The binder covers a mostly helical surface of the hemoglobin-like protein from Corynebacterium callunae, where a patch of nonpolar side chains is bordered by charged ones, most of them acidic. The binder itself is a helical miniprotein of 79 residues. Nothing here is measured: all structures and effects on binding are computed predictions.

The target sequence is: MTVPENFYDAVGGEETFSLIVHRFYEQVRTDDILGPMYPPDDWEGAEQRLKMFLAQYWGGPSDYSEQRGHPRLRMRHAHFPIGVTAAQRWLELMDKAMQDVDITPEQHEAIWDHMLRVADMLINSNPDPHEKR

The starting binder sequence is: SEAEEGFRYIMTFARIAYLVRKKSAKSEAEKERILRRYLALRAEFLEKWAKKIGVSAEEIQRMGDEIVREFREEHGDGQ

Structure prediction before any mutation:
């Protein structure tokens, strides 16, 4: 393709988002704030759900919505709202995960702006936070 | 009030987003771009929120003035 058909493909598609999401969850697993919010046997599931959500948002595969109706990014210990402190840590680890990715500064900032909206959605959570964003 | 809570949330979240990104910035030009994006994000969130709940520009200004006053009482030389 000489012209990208959508943003997802333009930034490297599944390869780029798989890299970012993998780097993110490698940090989350050992994080003292975020790690305890996930069941210990759900790390691969968490990684796949976020990857599919991001792909759908940026114009990639839409299988997540068709299967589930609405995207959901669930933490297993959702009896606690994520809170501002957890959102700050989430953004810190996501910022690190996005370092040295082979994308333009403009593409980086676009993806980052969406990550801010994801973190905002998690702070304003009820049982299905992504339905409202 | 609910309006004040929503305003404080937006101001806090936007400040966190700015501080996280600023910490990883490698140049003054990058810091300036980050600041501009933070201000744009904050304005967008405030505008959408204000339309959703019917808050006026005057109410936003008053809530901003209150946050500045409280910050000075907590971190300035006020007692």

At the start, the binder's first helix lays Phe13, Ala17 and Val20 across a patch formed by the target's Leu91, Trp112, Leu116 and Ala119. Its second helix runs beside the target's Glu109, Asp113, Arg117 and Asp120. Each trial makes one edit to the working design, meaning the best design so far, and is compared with it.

Is complex formation favoured or disfavoured by p.Val20Ile, in the binder's first helix? Neither, as the prediction is about the same. Val20 rests against the target's Leu91, Glu92 and Trp112, and isoleucine, one carbon larger, keeps these contacts while also reaching Asp95. The site seems to have room for the extra carbon without rewarding it, and valine stays.

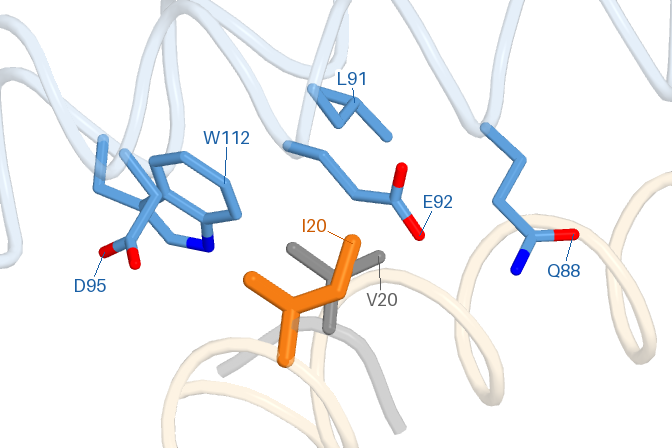
The p.Val20Ile edit beside target Leu91, Glu92, Asp95 and Trp112, with the old side chain gray, the new one orange and target residues blue, as in all the close-ups. Throughout, dashed lines are the polar contacts of just the one model drawn; the discussion ignores those that don't recur across predictions.

Does p.Lys26Tyr, in the loop after the first helix, hurt or help binding? It is predicted to hurt. Lys26 has no steady contact with the target, yet with tyrosine there the binder cannot be placed with confidence. The contacts offer no explanation, though losing a positive charge near an acidic surface may play a part. The edit is dropped.

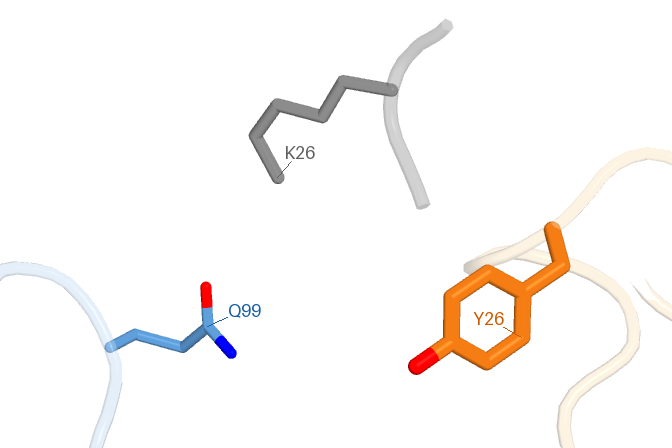
The p.Lys26Tyr variant laid onto the earlier pose, with target Gln99.

Does the p.Arg21Val variant, altered in the first helix, lose or gain affinity? It loses predicted affinity. The binder's Arg21 forms a salt bridge, a pairing of opposite charges, with the target's Glu109 and lies against Trp112. Short, uncharged valine cannot make that bridge and has far less reach, which probably explains why the binding mode becomes uncertain. Arginine stays.

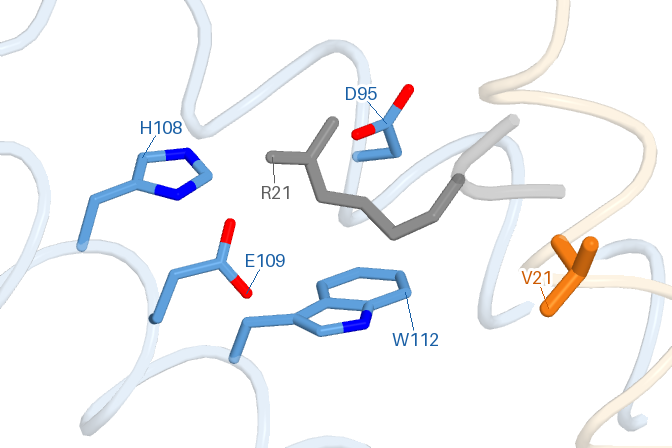
The p.Arg21Val variant laid onto the earlier pose, with target Asp95, His108, Glu109 and Trp112.

Should you prioritize p.Arg21Asp, at the same position, when choosing binders to make? No, since predicted binding falls. Aspartate gives up the length that lets arginine lie along the target's Trp112, and it puts a negative charge where a positive one pairs with Glu109. Repulsion is plausible, but neutral valine also does worse, so losing arginine may be enough. No reliable arrangement emerges, and the edit is set aside.

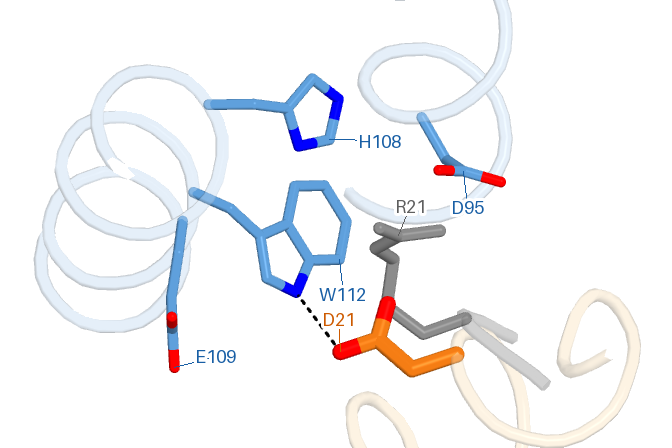
The p.Arg21Asp edit with target Asp95, His108, Glu109 and Trp112.

Is complex formation favoured or disfavoured by p.Leu41Ala, in the second helix? It is disfavoured in the prediction. The binder's Leu41 only grazes the target's Leu116, but trimming it to alanine leaves the placement of the binder in doubt. So light a contact hardly accounts for this, and leucine may also help hold the binder's own helices together. It is retained.

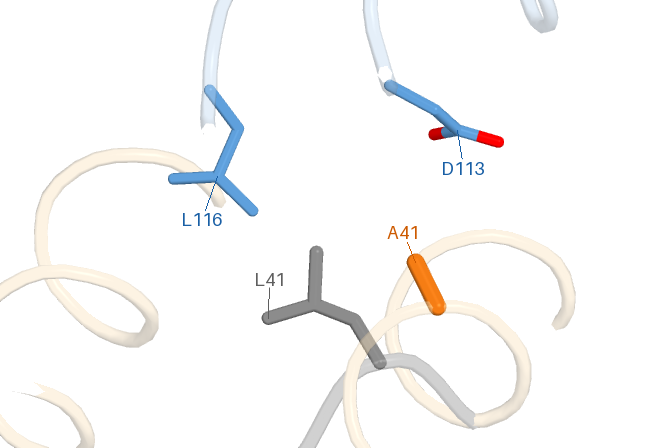
The p.Leu41Ala edit with target Asp113 and Leu116.

Does p.Glu74Lys, in the third helix, hurt or help binding? It helps, by a large predicted margin. Neither glutamate nor lysine touches the target steadily, but the binder shifts its position. Its Tyr9 gives up the target's Asp120 and its close fit against Asn124, and now hydrogen-bonds to the backbone of Pro81, while its Ile10 settles against Ala119 and Asp120.

Reversing the charge may make the binder a better match for an acidic surface, although no direct contact shows this. The variant becomes the working design.

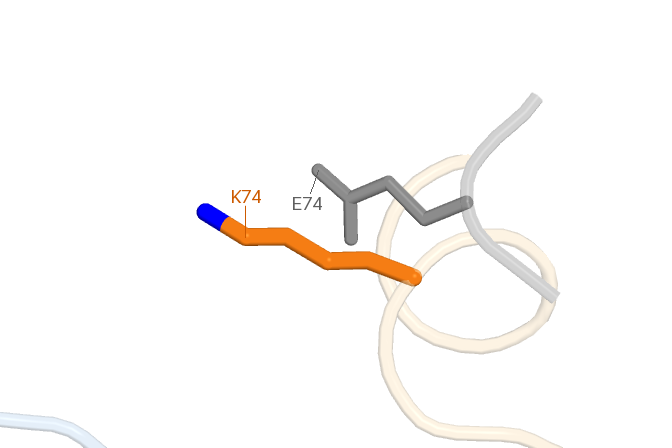
The p.Glu74Lys edit, with the old binder laid onto the new pose and no target residue close enough to draw.

Does the p.Lys22Arg variant, altered in the first helix, lose or gain affinity? It loses a great deal of predicted affinity. Lys22 makes no lasting contact with the target and arginine preserves its charge, yet the complex no longer takes a dependable shape. The contacts do not explain the loss, and lysine stays.

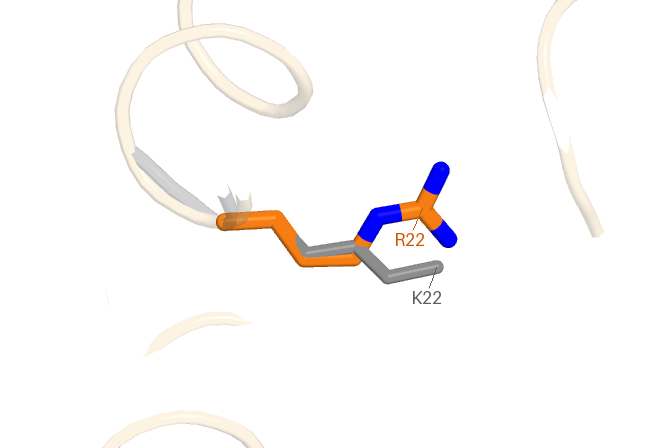
The p.Lys22Arg variant laid onto the earlier pose, with no target residue close enough to draw.

Should you prioritize p.Arg37Ser, in the second helix? There is no particular reason to, as predicted binding hardly changes. The binder's Arg37 lies against the target's Glu109 and Asp113 and forms a salt bridge with the latter, whereas serine merely brushes both. This bridge appears dispensable, perhaps because water competes well for charges at the edge of an interface. The working design keeps arginine.

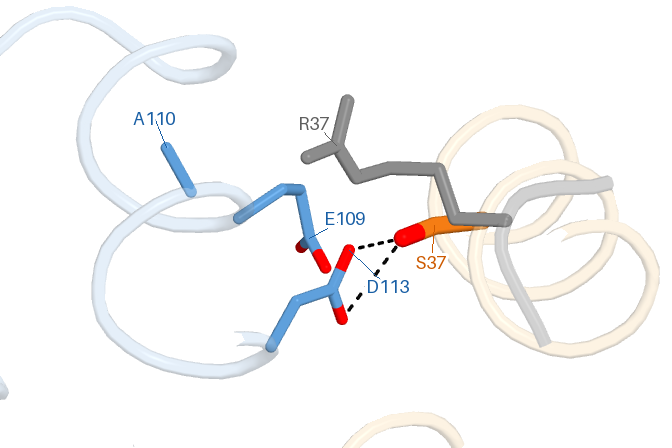
The p.Arg37Ser edit with target Glu109, Ala110 and Asp113.

Is complex formation favoured or disfavoured by p.Phe13Trp, in the first helix? Neither, according to the prediction. The binder's Phe13 nestles among the target's Phe80, Ala87, Leu91, Leu116 and Ala119. Tryptophan gains Pro81 and Trp90 but loses Leu116, and the binder's Ile16 picks up Val84. This nonpolar pocket seems to accept either aromatic ring, with gains and losses roughly balancing, so phenylalanine remains.

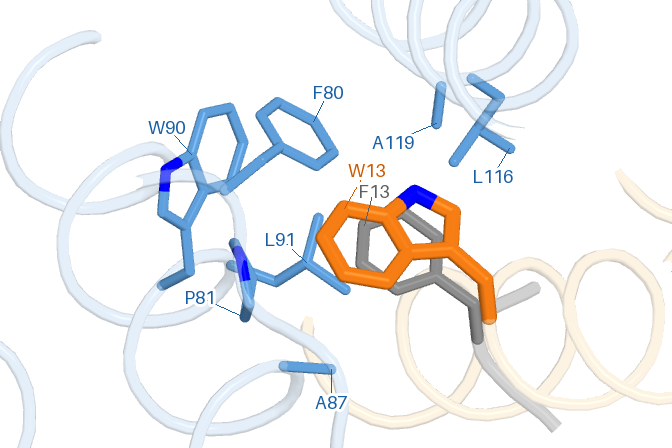
The p.Phe13Trp edit with target Phe80, Pro81, Ala87, Trp90, Leu91, Leu116 and Ala119.

Does p.Lys52Gln, in the second helix, hurt or help binding? It is predicted to hurt badly. The binder's Lys52 leans on the target's Asn124 and hydrogen-bonds to it, while the shorter, neutral glutamine holds no steady contact. The binder also moves: Tyr9 trades the backbone of the target's Pro81 for Phe80 and Asp120, and Ile10 leaves Ala119 and Asp120.

These changes partly undo the rearrangement that came with p.Glu74Lys, which suggests that Lys52 helps secure this end of the interface. It is kept.

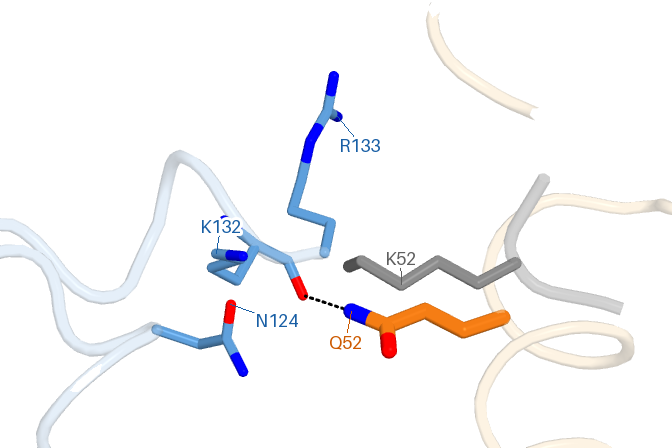
The p.Lys52Gln edit with target Asn124, Lys132 and Arg133.

Does the p.Val20Pro variant, altered in the first helix, lose or gain affinity? Its predicted affinity drops sharply. Val20 now fits against the target's Leu91, Glu92, Asp95 and Trp112, and with proline no convincing fit is found. Proline lacks the backbone amide hydrogen that a helix uses for hydrogen bonding. Since isoleucine is tolerated here, distortion of the helix is the likely cause, and valine stays.

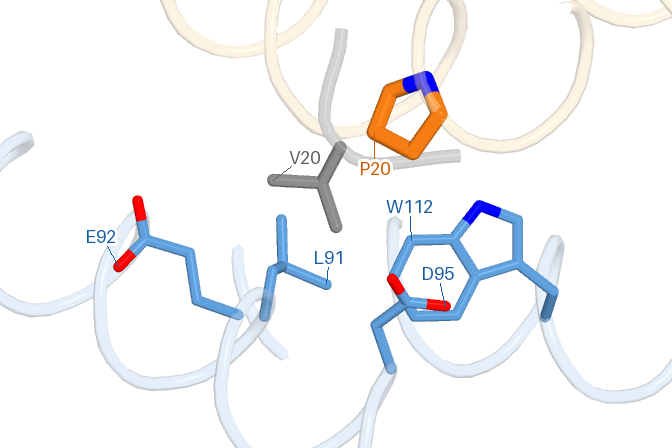
The p.Val20Pro edit with target Leu91, Glu92, Asp95 and Trp112.

Should you prioritize p.Phe45Tyr, in the second helix? No, because predicted binding falls steeply. The binder's Phe45 presses against the target's Leu116 and Asp120, but tyrosine only skims Arg117. The disturbance spreads to the first helix, where Tyr9 loses the target's Pro81 and Ile123 while gaining Asn124, and Ile10 loses Ala119. The added hydroxyl may be too bulky or too polar for this spot, and the edit is discarded.

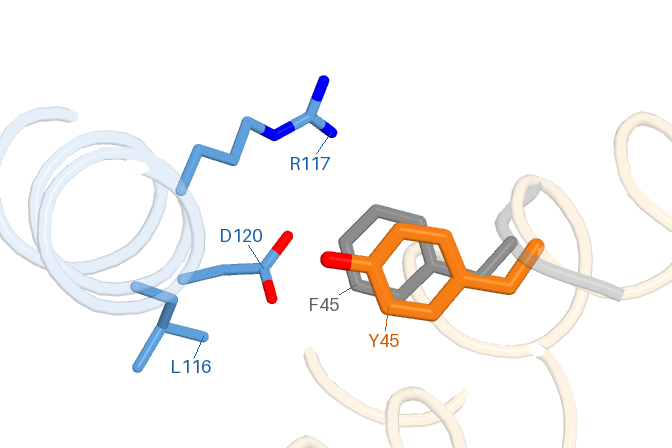
The p.Phe45Tyr edit with target Leu116, Arg117 and Asp120.

Is complex formation favoured or disfavoured by p.Arg21Asn, in the first helix? It is strongly disfavoured in the prediction. In the present working design, Arg21 forms salt bridges with the target's Asp95 and Glu109 while lying against Trp112. Asparagine can make hydrogen bonds, but it is short and uncharged, so it is presumably a poor substitute. The binder's position becomes uncertain, and arginine is kept.

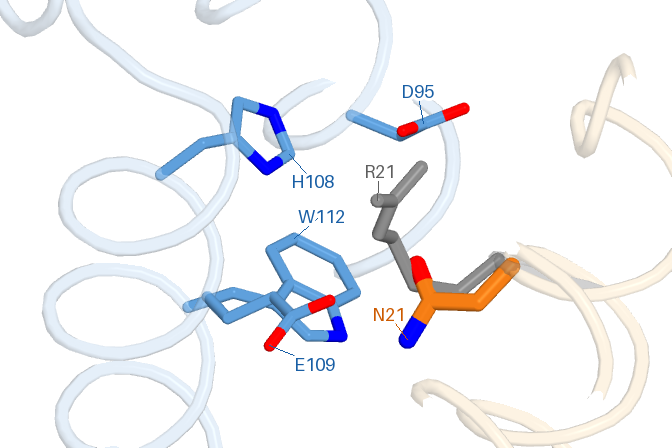
The p.Arg21Asn edit with target Asp95, His108, Glu109 and Trp112.

Does p.Arg21Ser, at that same position, hurt or help binding? It hurts, and the predicted loss is large. Serine offers no charge to the target's Asp95 and Glu109 and little surface to Trp112, and the complex cannot be modelled reliably. Valine, aspartate, asparagine and serine all lack both length and positive charge, so these trials cannot say which matters more. Arg21 stays.

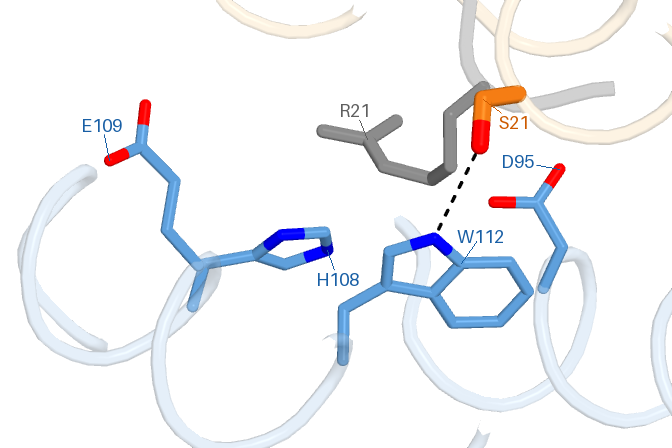
The p.Arg21Ser edit with target Asp95, His108, Glu109 and Trp112.

Does the p.Lys48Arg variant, altered in the second helix, lose or gain affinity? It loses heavily in the prediction. The binder's Lys48 now forms a salt bridge with the target's Asp120, and with arginine no trustworthy arrangement appears. Both are positive, so shape may be the issue: arginine's broad, flat tip could fit poorly where lysine's compact one serves. Lysine is retained.

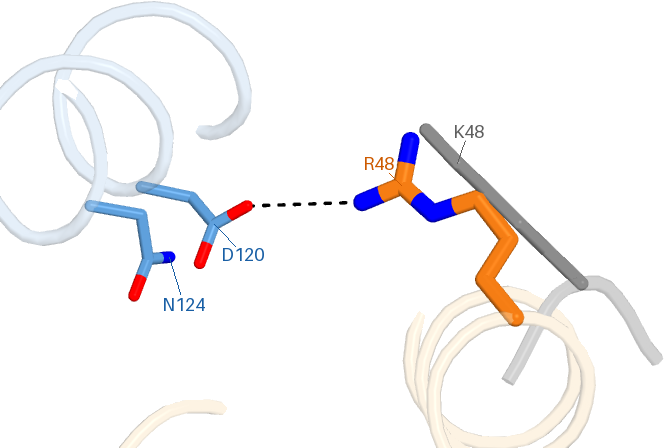
The p.Lys48Arg edit with target Asp120 and Asn124.

Should you prioritize p.Ile34Met, in the second helix? No, as predicted binding is much weaker. The binder's Ile34 makes only glancing contact with the target's Glu109, yet methionine leaves the binding mode unresolved. That contact explains little, and replacing a branched side chain with a flexible one may instead disturb the binder's own core. The edit is dropped.

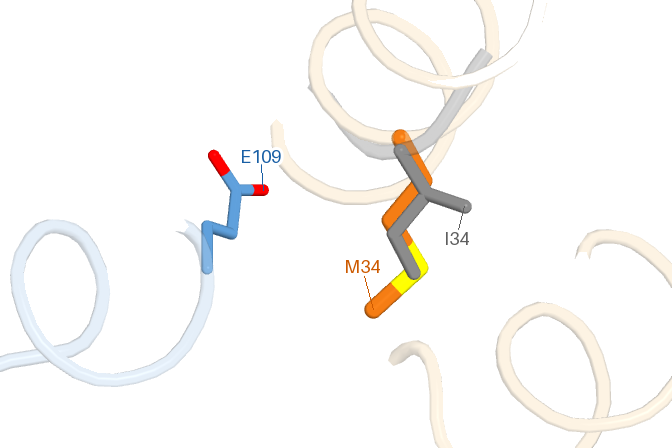
The p.Ile34Met edit with target Glu109.

Is complex formation favoured or disfavoured by p.Ile53Leu, in the second helix? It is favoured in the prediction. Neither side chain has a steady hold on the target, so the effect looks indirect. The binder's Phe13 exchanges the target's Phe80 for Trp90, its Ile16 gains Val84, and its Phe45 gains Arg117. Leucine generally suits a helix better than isoleucine and may subtly reseat the contacting helices. This variant, which also carries Lys74, becomes the working design.

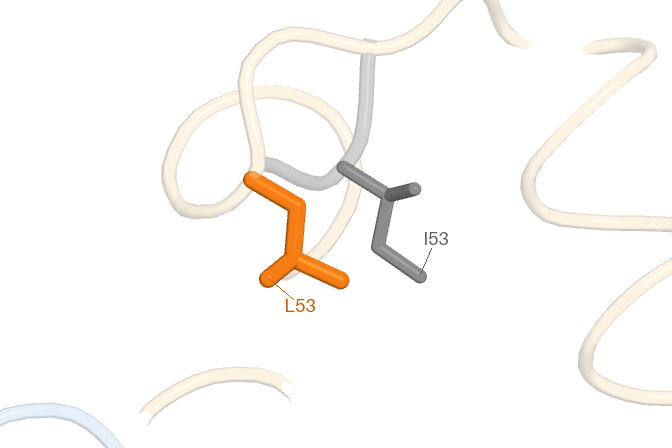
The p.Ile53Leu edit, with no target residue close enough to draw.

Does p.Arg37Ser hurt or help binding now that Leu53 is in place? Neither, with predicted binding about level. Here the binder's Arg37 forms salt bridges with the target's Glu109 and Asp113. Serine loses these but still touches Glu109 and hydrogen-bonds to it, and the binder's Glu2 gains contact with the target's Asp128. The bridges again seem optional, and the working design is unchanged.

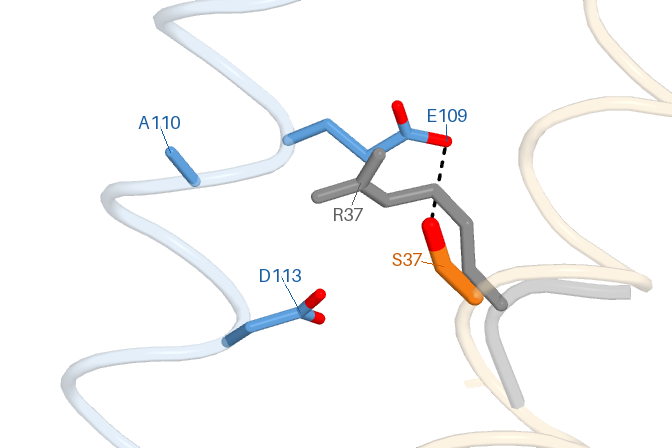
The p.Arg37Ser edit in the Leu53 design, with target Glu109, Ala110 and Asp113.

The best design overall carries p.Glu74Lys and p.Ile53Leu. It is predicted to bind far better than the start, and its interface is modelled with confidence.

Its sequence is: SEAEEGFRYIMTFARIAYLVRKKSAKSEAEKERILRRYLALRAEFLEKWAKKLGVSAEEIQRMGDEIVREFREKHGDGQ

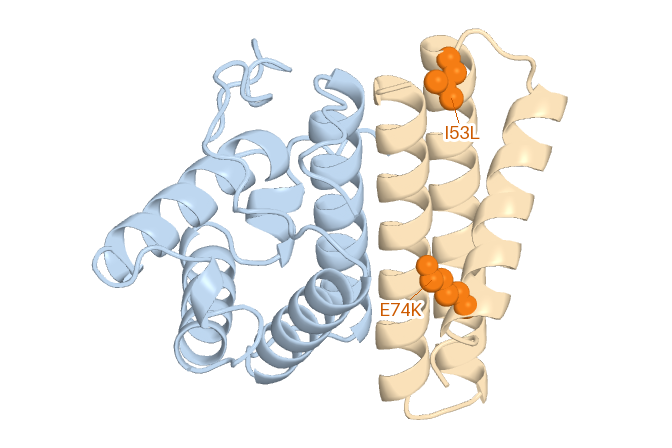
The whole final complex, with the target pale blue, the binder pale orange and the side chains that differ from the start as orange spheres.

For this target, the predictions favour an unbroken first helix that presents nonpolar side chains to the patch around the target's Ala87, Leu91, Trp112, Leu116 and Ala119. Binder position 13 takes phenylalanine or tryptophan, and position 20 takes valine or isoleucine. The binder's Tyr9, Ile10, Ile16 and Ala17 complete this face, although no trial edits them. From the second helix, Leu41 and Phe45 cover the target's Leu116 and Arg117.

Around that patch, the predictions favour particular positive side chains on the binder: Arg21 against the target's Trp112 and its acidic neighbours, Lys48 at Asp120, and Lys52 at Asn124. Position 37 is more forgiving, accepting serine as well as arginine. Away from direct contact, Lys74 and Leu53 are preferred.

The predictions argue against short side chains at binder position 21, proline at 20, alanine at 41, tyrosine at 26 or 45, and glutamine at 52. They also disfavour the seemingly mild swaps to arginine at 22 or 48 and methionine at 34, so neither chemical similarity nor distance from the target guarantees that an edit is harmless.